# Nanobody design against a VOC domain-containing protein

The target is a VOC domain-containing protein from the Terrabacteria group, or possibly one domain of it.

Target sequence: MLDHIAIQVNDVAASAAFYDAVLAPLGGERKKRFGANISFGVTGHPLWLVPAQDFEPPREVHIAFTAADRATVDAFHAAALAVGAEVLHAPRLWPEYHDSYYGAFVRDPDGNNIEAVCHCA

Starting nanobody, numbered sequentially along the chain: QVQLVESGGGSVQAGGSLRLSCAASGYTFSEGVTGWFRQAPGKEREGVAALLASGDLTYYADSVKGRFTVSLDNAKNTVYLQMNSLKPEDTALYYCAAVPTRKKGSRSGYYGLYWGQGTQVTVSA

Computed backbone of the complex, before any changes:
């Protein structure tokens, strides 16, 4: 259904380093390069980082990545801390969504809300 | 079984240097994130320095930039934190952490998050 997402970033190198770190425990890695654009994925390359054009900064977006288990959510959070990212919400259960919702939320370099989530018991 | 063992902590006067080591067994530092964290009494654990995949990229907290250097010795399977120009504010329990990659074909076969037990660093004024 969703084929890909492109997010505009102020510094592709800085954002790529952030996503290198936080996507590693999820199995994510750099995939394709097209000019200044860099993509990430596990088996495909659905997430694209593209240089911001001369616009006002966009509103923050929220992107949630699937984690295989709770330990993977914890690892995502630790990776974010290691690279100095702002933590919005440390890993916890979110019973307001459902009983097994376990997620952590951090800021990327452009202020987007990046989540890793596991729906596992 | 993955184990991370920190060493090299101790007491030092302000302006001094220490080198922390993190030796791994049951895990090879080759992919993913390896980092140093610290926790002072009454404070949250914070990231200090990190190496990403193969040691090509490094990150430092603003409070330690220019004073601390993280490095990897592949032959010894050991990550180091060289701490120079130490300040009393650097006093904390220092932890090594490893966040292996989960990508297909990873040689580690491990995933999740691994912590060492910590090594104390105390900096006297």
């Amino acid at each position: 259904m969703l084929d890909h997402i492109a997010i505009q970033v102020n510094d592709v190198a800085a954002s790529a380093a952030f996503y290198d770190a936080v996507l590693a425990p999820l199995g994510g890695e750099r995939k394709k390069r097209f000019g200044a654009n860099i993509s990430f994925g596990v088996t495909g390359h659905p997430l694209w980082l593209v240089p911001a054009q001369d616009f006002e900064p966009p509103r923050e977006v929220h992107i949630a990545f699937t984690a295989a288990d709770r330990a993977t959510v914890d690892a995502f959070h630790a990776a974010a801390l290691a690279v100095g990212a702002e933590v919005l919400h440390a890993p916890r259960l979110w019973p307001e969504y459902h009983d097994s919702y376990y997620g952590a939320f951090v800021r990327d370099p452009d202020g987007n809300n990046i989540e890793a989530v596991c729906h596992c018991a | 079984q993955v184990q991370l063992v920190e060493s090299g902590g101790g007491s030092v006067q302000a302006g001094g240097s220490l080198r922390l080591s993190c030796a791994a067994s049951g895990y090879t530092f080759s992919e993913g994130v390896t980092g140093w964290f610290r926790q002072a009494p009454g404070k949250e654990r914070e990231g200090v320095a990190a190496l990403l995949a193969s040691g090509d990229l490094t990150y430092y907290a603003d409070s330690v930039k220019g004073r601390f250097t993280v490095s990897l010795d592949n032959a010894k399977n050991t990550v180091y934190l060289q701490m120079n120009s130490l300040k009393p504010e650097d006093t904390a329990l220092y932890y090594c952490a490893a966040v292996p990659t989960r990508k297909k074909g990873s040689r580690s076969g491990y995933y999740g998050l691994y912590w060492g037990q910590g090594t104390q660093v105390t900096v006297s004024a």

Every structure and outcome here is computed, and none comes from a binding experiment.

## 1. What happens when histidine replaces lysine at 103?

K103H edits the binder's CDR3, where K103 forms a salt bridge with the target's E29. The candidate ranks lower than the starting design, and the prediction finds no reliable way to dock it. Histidine is shorter than lysine and mostly uncharged at neutral pH, so it is probably a poor partner for the glutamate.

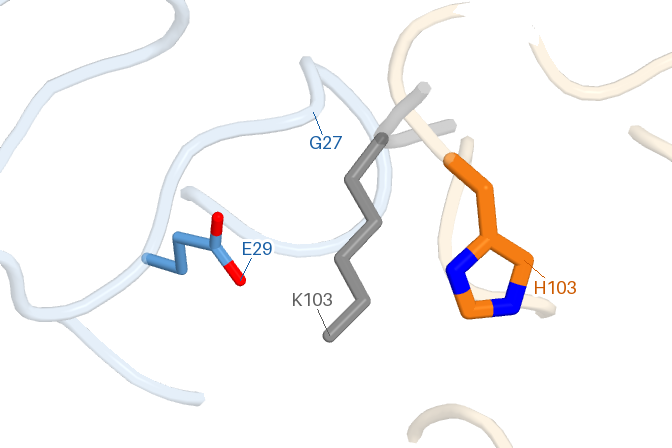
K103H near the target's G27 and E29, with the old side chain in gray, the new one in orange and target residues in blue. Each close-up shows one of several predicted models, with close polar atoms joined by dashes; the description keeps to bonds found in a majority of the models.

## 2. How do L52G and R102K fare together?

The binder's L52, in CDR2, rests against the target's A17, D20 and A21. Its R102, in CDR3, touches the target's L26 and makes a backbone-to-backbone hydrogen bond with A24. This candidate is a poorer predicted binder than the start, with no dependable placement on the target. Lysine keeps the positive charge while glycine removes a whole side chain, which makes L52G the likelier cause, but the edits are not tested separately.

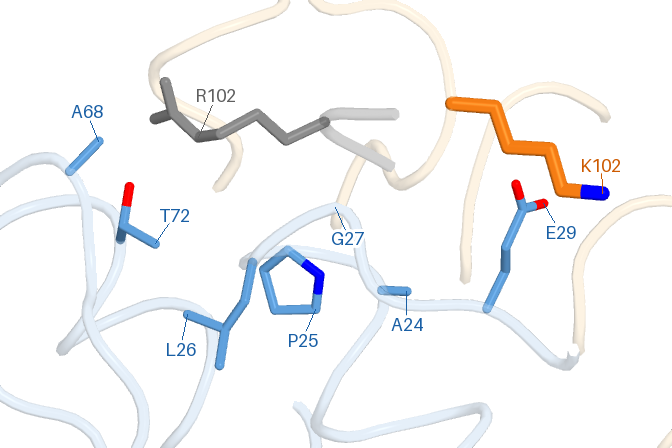
R102K overlaid on the earlier design's pose, with the target's A24, P25, L26, G27, E29, A68 and T72.

## 3. What does serine do at 52?

L52S alone replaces the CDR2 leucine that covers the target's A17, D20 and A21. The edit is predicted to be harmful, and it leaves the binding geometry uncertain. A small polar side chain probably cannot cover this alanine-rich helix surface as leucine does.

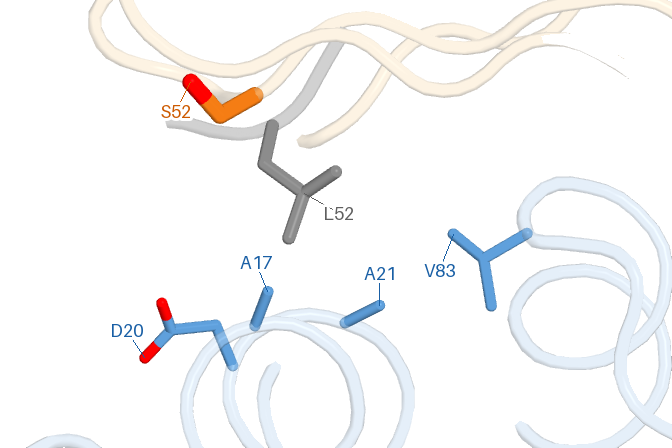
L52S overlaid on the earlier design's pose, with the target's A17, D20, A21 and V83.

## 4. How does tyrosine compare with threonine at 101?

T101Y changes a CDR3 residue that hydrogen-bonds to the backbone of the target's A24. The candidate comes out behind the start in the prediction, and no trustworthy complex emerges. Tyrosine also has a hydroxyl, but at the far end of a large ring, so it may be unable to reach the same backbone without crowding it.

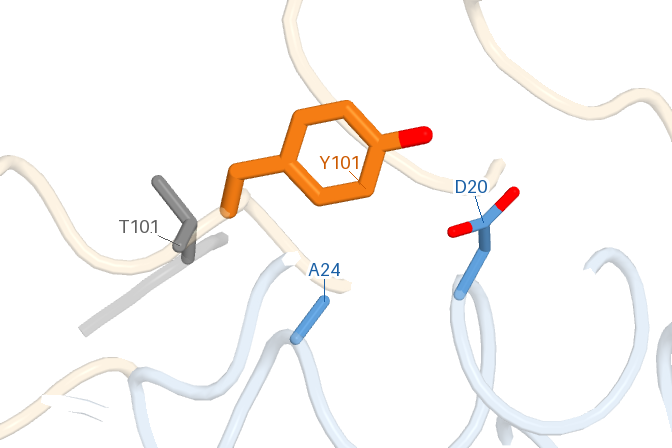
T101Y beside the target's D20 and A24.

## 5. What follows from P100G and G112S?

Both edits lie in CDR3, where P100 grazes the target's A24 and P25, and G112 brushes its A71 and A75. The pair ranks worse than the start and cannot be placed with confidence. Such light contacts do little to explain this. Losing proline's rigidity or glycine's backbone freedom could reshape the loop, and either edit might be responsible.

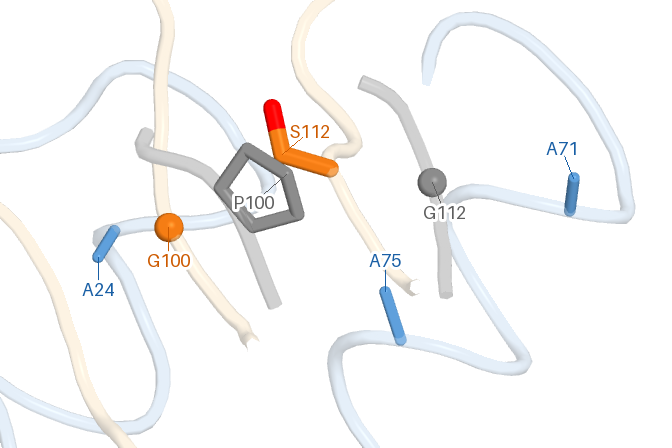
P100G and G112S, with the target's A24, A71 and A75.

## 6. What is the effect of serine at 32?

G32S adds a side chain in CDR1, at a position with no lasting contact with the target. The candidate ranks lower than the start, and its position on the target is unresolved. The contacts offer no explanation, though the loop may need a backbone shape that favors glycine.

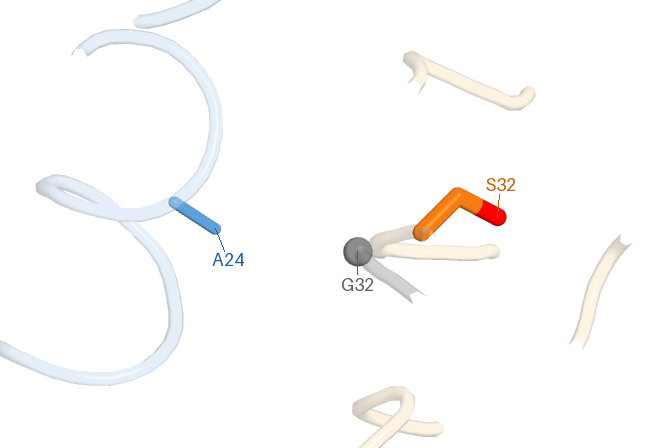
G32S, with the target's A24.

## 7. How does a negative charge fare at 52?

L52E puts glutamate in place of the CDR2 leucine lying on the target's A17, D20 and A21. The prediction puts this candidate behind the start and does not settle on a bound arrangement. The new charge would sit near D20, which probably repels it. Since serine also does poorly here, the loss of leucine's nonpolar surface may matter too.

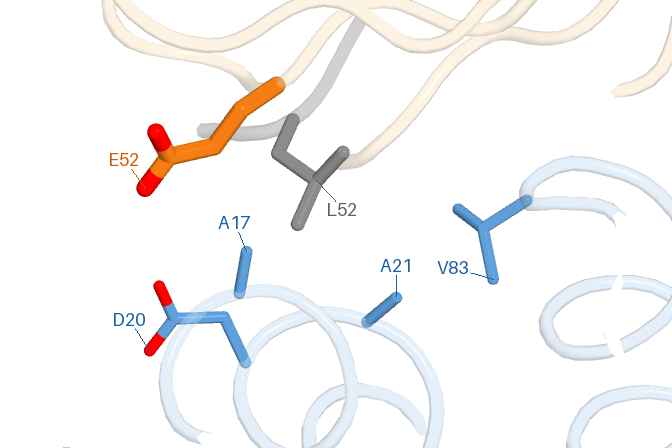
L52E overlaid on the earlier design's pose, with the target's A17, D20, A21 and V83.

## 8. What does threonine do at 99?

V99T edits a CDR3 valine nestled against the target's P25 and A75. The change is predicted to be harmful, and no convincing docking remains. Threonine has nearly the shape of valine but trades a methyl for a hydroxyl. The likely problem is therefore polarity, since these nonpolar side chains offer the hydroxyl no partner.

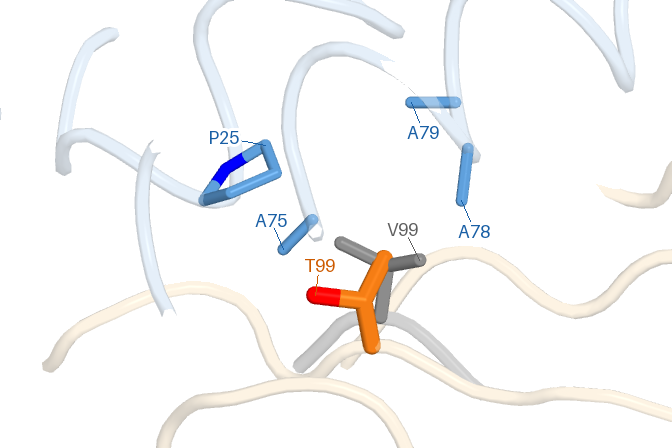
V99T among the target's P25, A75, A78 and A79.

## 9. How does isoleucine compare with leucine at 113?

L113I rearranges the CDR3 side chain that leans on the target's A75 and A78. The edit is predicted to be harmless, ranking about level with the start, and it is not carried forward.

I113 meets the same alanines, which suggests that either isomer can cover them. Elsewhere, the binder's Y59 trades side-chain contact with the target's A17 for A82 and G84, and its T101 settles against A24.

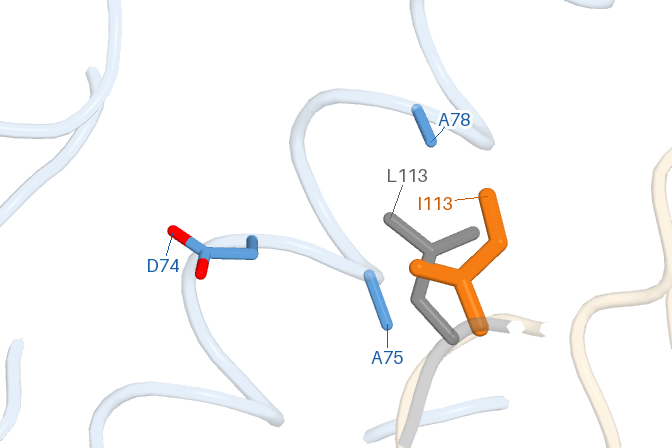
L113I beside the target's D74, A75 and A78.

## 10. What does isoleucine do at 99?

V99I adds one carbon to the CDR3 valine that touches the target's P25 and A75. The candidate ranks far higher than the start and becomes the best design so far.

I99 keeps those contacts and also reaches the target's A78 and A79. It probably fills a nonpolar hollow between helices that valine leaves partly empty. The gain comes even though the binder's L57 and Y59 no longer press on the target's A17, and its R102 leaves L26.

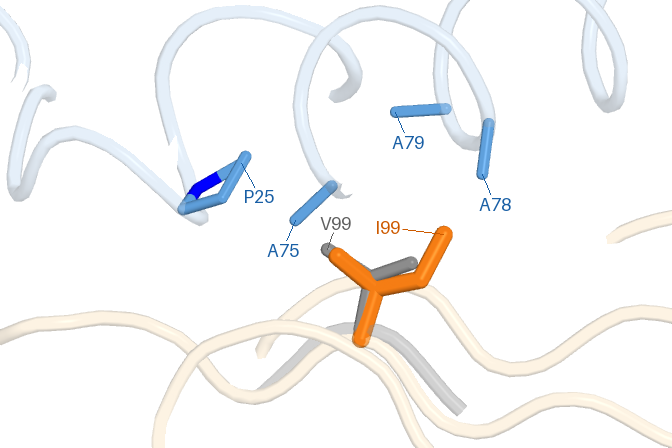
V99I among the target's P25, A75, A78 and A79.

## 11. What do G55D and I99T do together?

Starting from the V99I design, these edits change G55 in CDR2, which has no regular target contact, and I99, which sits among the target's P25, A75, A78 and A79. The candidate ranks far worse than the best design so far and has no reliable bound position. Threonine at 99 is already unfavorable alone in candidate 8, so a smaller, polar residue in the hollow may be explanation enough. The effect of G55D remains unknown.

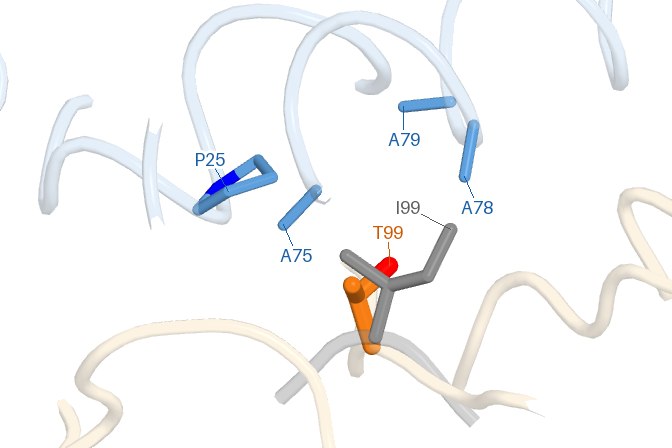
I99T among the target's P25, A75, A78 and A79.

## 12. How do T101N and R102P change CDR3?

In the V99I design, the binder's T101 rests on the target's A24. Its R102 bonds backbone to backbone with A24, touches A68, forms a salt bridge with D69 and hydrogen-bonds to T72. The candidate comes out ahead in the prediction, so both edits join V99I in the best design so far.

N101 hydrogen-bonds to the backbone of the target's A24 and G28 and lies against A24 and G27. P102 gives up the arginine's contacts and fits along P25, L26 and G27. The binder's K104 also gains a salt bridge with E29, and its L57 returns to A17.

Asparagine's amide suits the exposed backbone where the target's helix runs into a glycine loop, and proline may stiffen CDR3 in a matching shape. The credit belongs to the pair, since neither edit is tried alone.

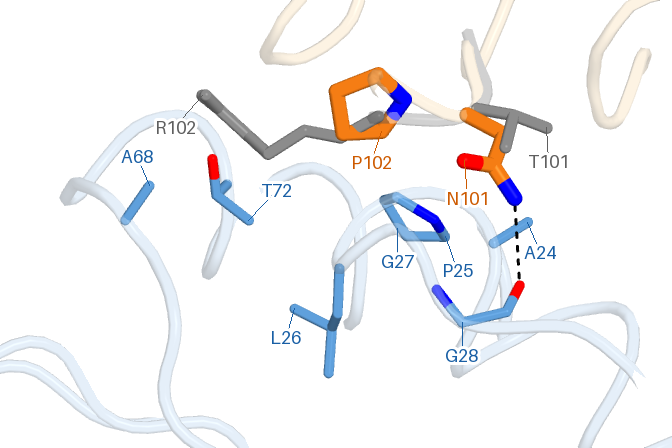
T101N and R102P, with the target's A24, P25, L26, G27, G28, A68 and T72.

## 13. What does leucine do at 33?

V33L lengthens a CDR1 side chain that touches the target's A21. The edit is predicted to be helpful, and it is added to the best design so far.

L33 keeps A21 and reaches A79, so it probably helps by bridging the two helices with nonpolar surface. CDR2 shifts as well. The binder's L52 moves from the target's A21 to D20, while its Y59 leaves A82 and G84 to lie against A17 and hydrogen-bond to that residue's backbone.

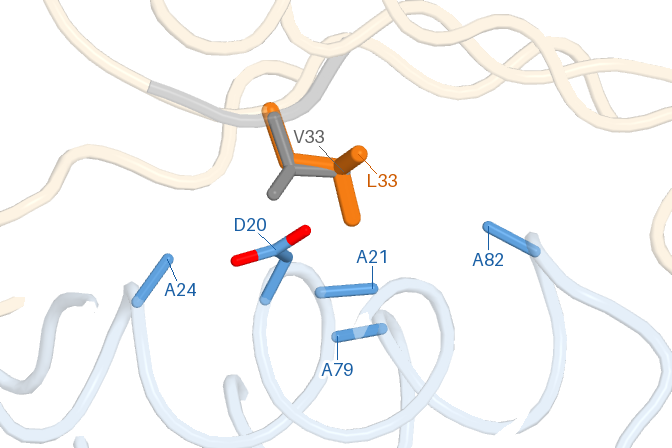
V33L among the target's D20, A21, A24, A79 and A82.

## 14. How does tryptophan fare at 113?

L113W replaces the CDR3 leucine that now contacts the target's D74, A75 and A78. This is a far poorer predicted binder than the best design so far, and its docking is uncertain. Given that isoleucine is tolerated here, the likely trouble is size: the large rigid rings may not fit against the helix.

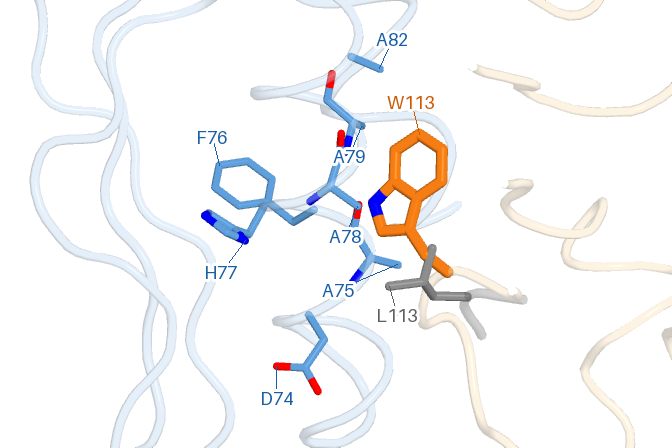
L113W overlaid on the earlier design's pose, with the target's D74, A75, F76, H77, A78, A79 and A82.

## 15. What follows from G35E and Y59D?

The binder's G35, in CDR1, only skims the target's A82. Its Y59, in CDR2, lies across A17, A21 and V83 and hydrogen-bonds to the backbone of A17. The candidate falls far behind the best design so far in the prediction, with no credible placement.

Both edits bring negative charge to a mostly nonpolar surface. Glutamate may also crowd A82, while aspartate lacks tyrosine's ring and reach. Either edit could account for the drop.

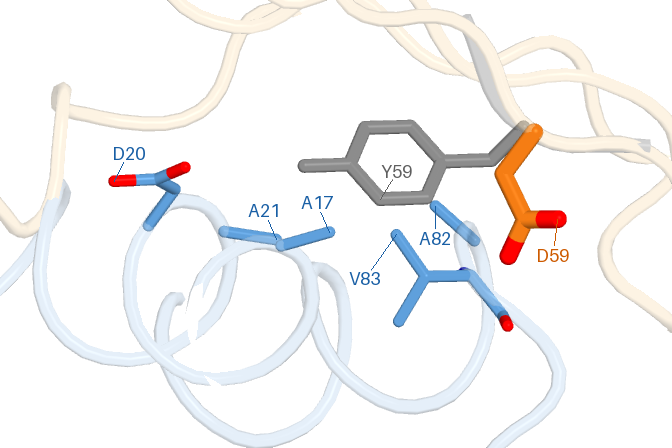
Y59D overlaid on the earlier design's pose, with the target's A17, D20, A21, A82 and V83.

## 16. How do L52Y and P102E fare together?

In the best design so far, L52 of CDR2 touches the target's D20, and P102 of CDR3 lines its P25, L26 and G27. The candidate ranks far lower and is set aside.

Y52 contacts A24 instead of D20. E102 makes a backbone-to-backbone hydrogen bond with A24 and keeps G27, but loses P25 and L26. The binder's F37, Y59 and N101 also lose contact with the target's A78, A21 and G27, respectively. A bulkier residue at 52 or a more flexible, charged one at 102 may loosen the whole fit, but their effects cannot be separated.

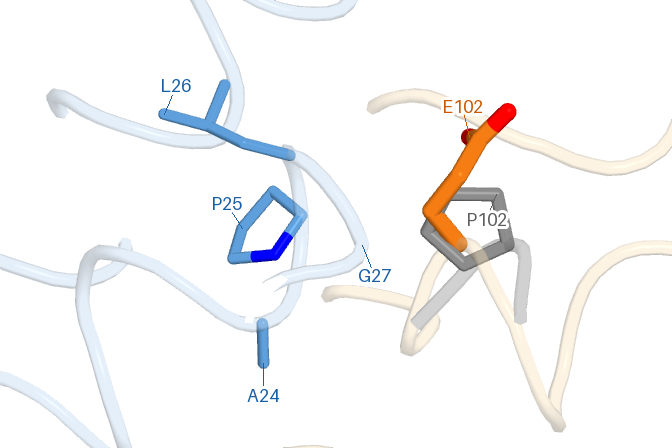
P102E beside the target's A24, P25, L26 and G27.

## What does this target want from a binder?

The best design overall is candidate 13, which carries V33L, V99I, T101N and R102P. It ranks far higher than the start, and its interface is predicted with confidence.

Final sequence: QVQLVESGGGSVQAGGSLRLSCAASGYTFSEGLTGWFRQAPGKEREGVAALLASGDLTYYADSVKGRFTVSLDNAKNTVYLQMNSLKPEDTALYYCAAIPNPKKGSRSGYYGLYWGQGTQVTVSA

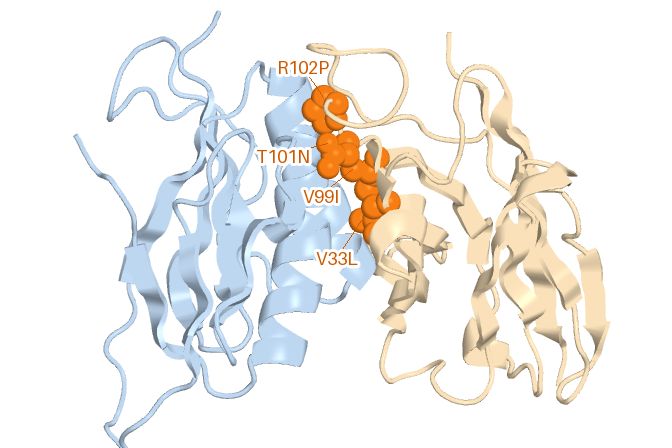
The whole final complex, with the target in pale blue, the binder in pale orange and the side chains that differ from the start as orange spheres.

The predictions favor medium-sized nonpolar side chains against the target's alanine-rich helices. The clearest case is the binder's I99, set among P25, A75, A78 and A79, followed by L33, which spans A21 and A79. Leucine or isoleucine suits binder position 113, over A75 and A78, and leucine is the best residue tried at 52, beside D20.

The binder's Y59 covers the target's A17, A21 and V83 and bonds to the backbone of A17, though it is never edited alone. F37, A50 and L57 extend the modelled contact surface and are untested.

Along the target's A24 to G28, the predictions favor N101 and P102 together, a short hydrogen-bonding side chain next to a rigid one. They also favor a lysine within reach of the target's E29, a role held by K103 at the start and by K104 in the final design.

The predictions argue against threonine at binder position 99, serine or glutamate at 52, histidine at 103, serine at 32, and large aromatic rings at 101 or 113. Paired edits suggest, less firmly, avoiding acidic residues at 35, 59 and 102 and leaving P100 and G112 in place.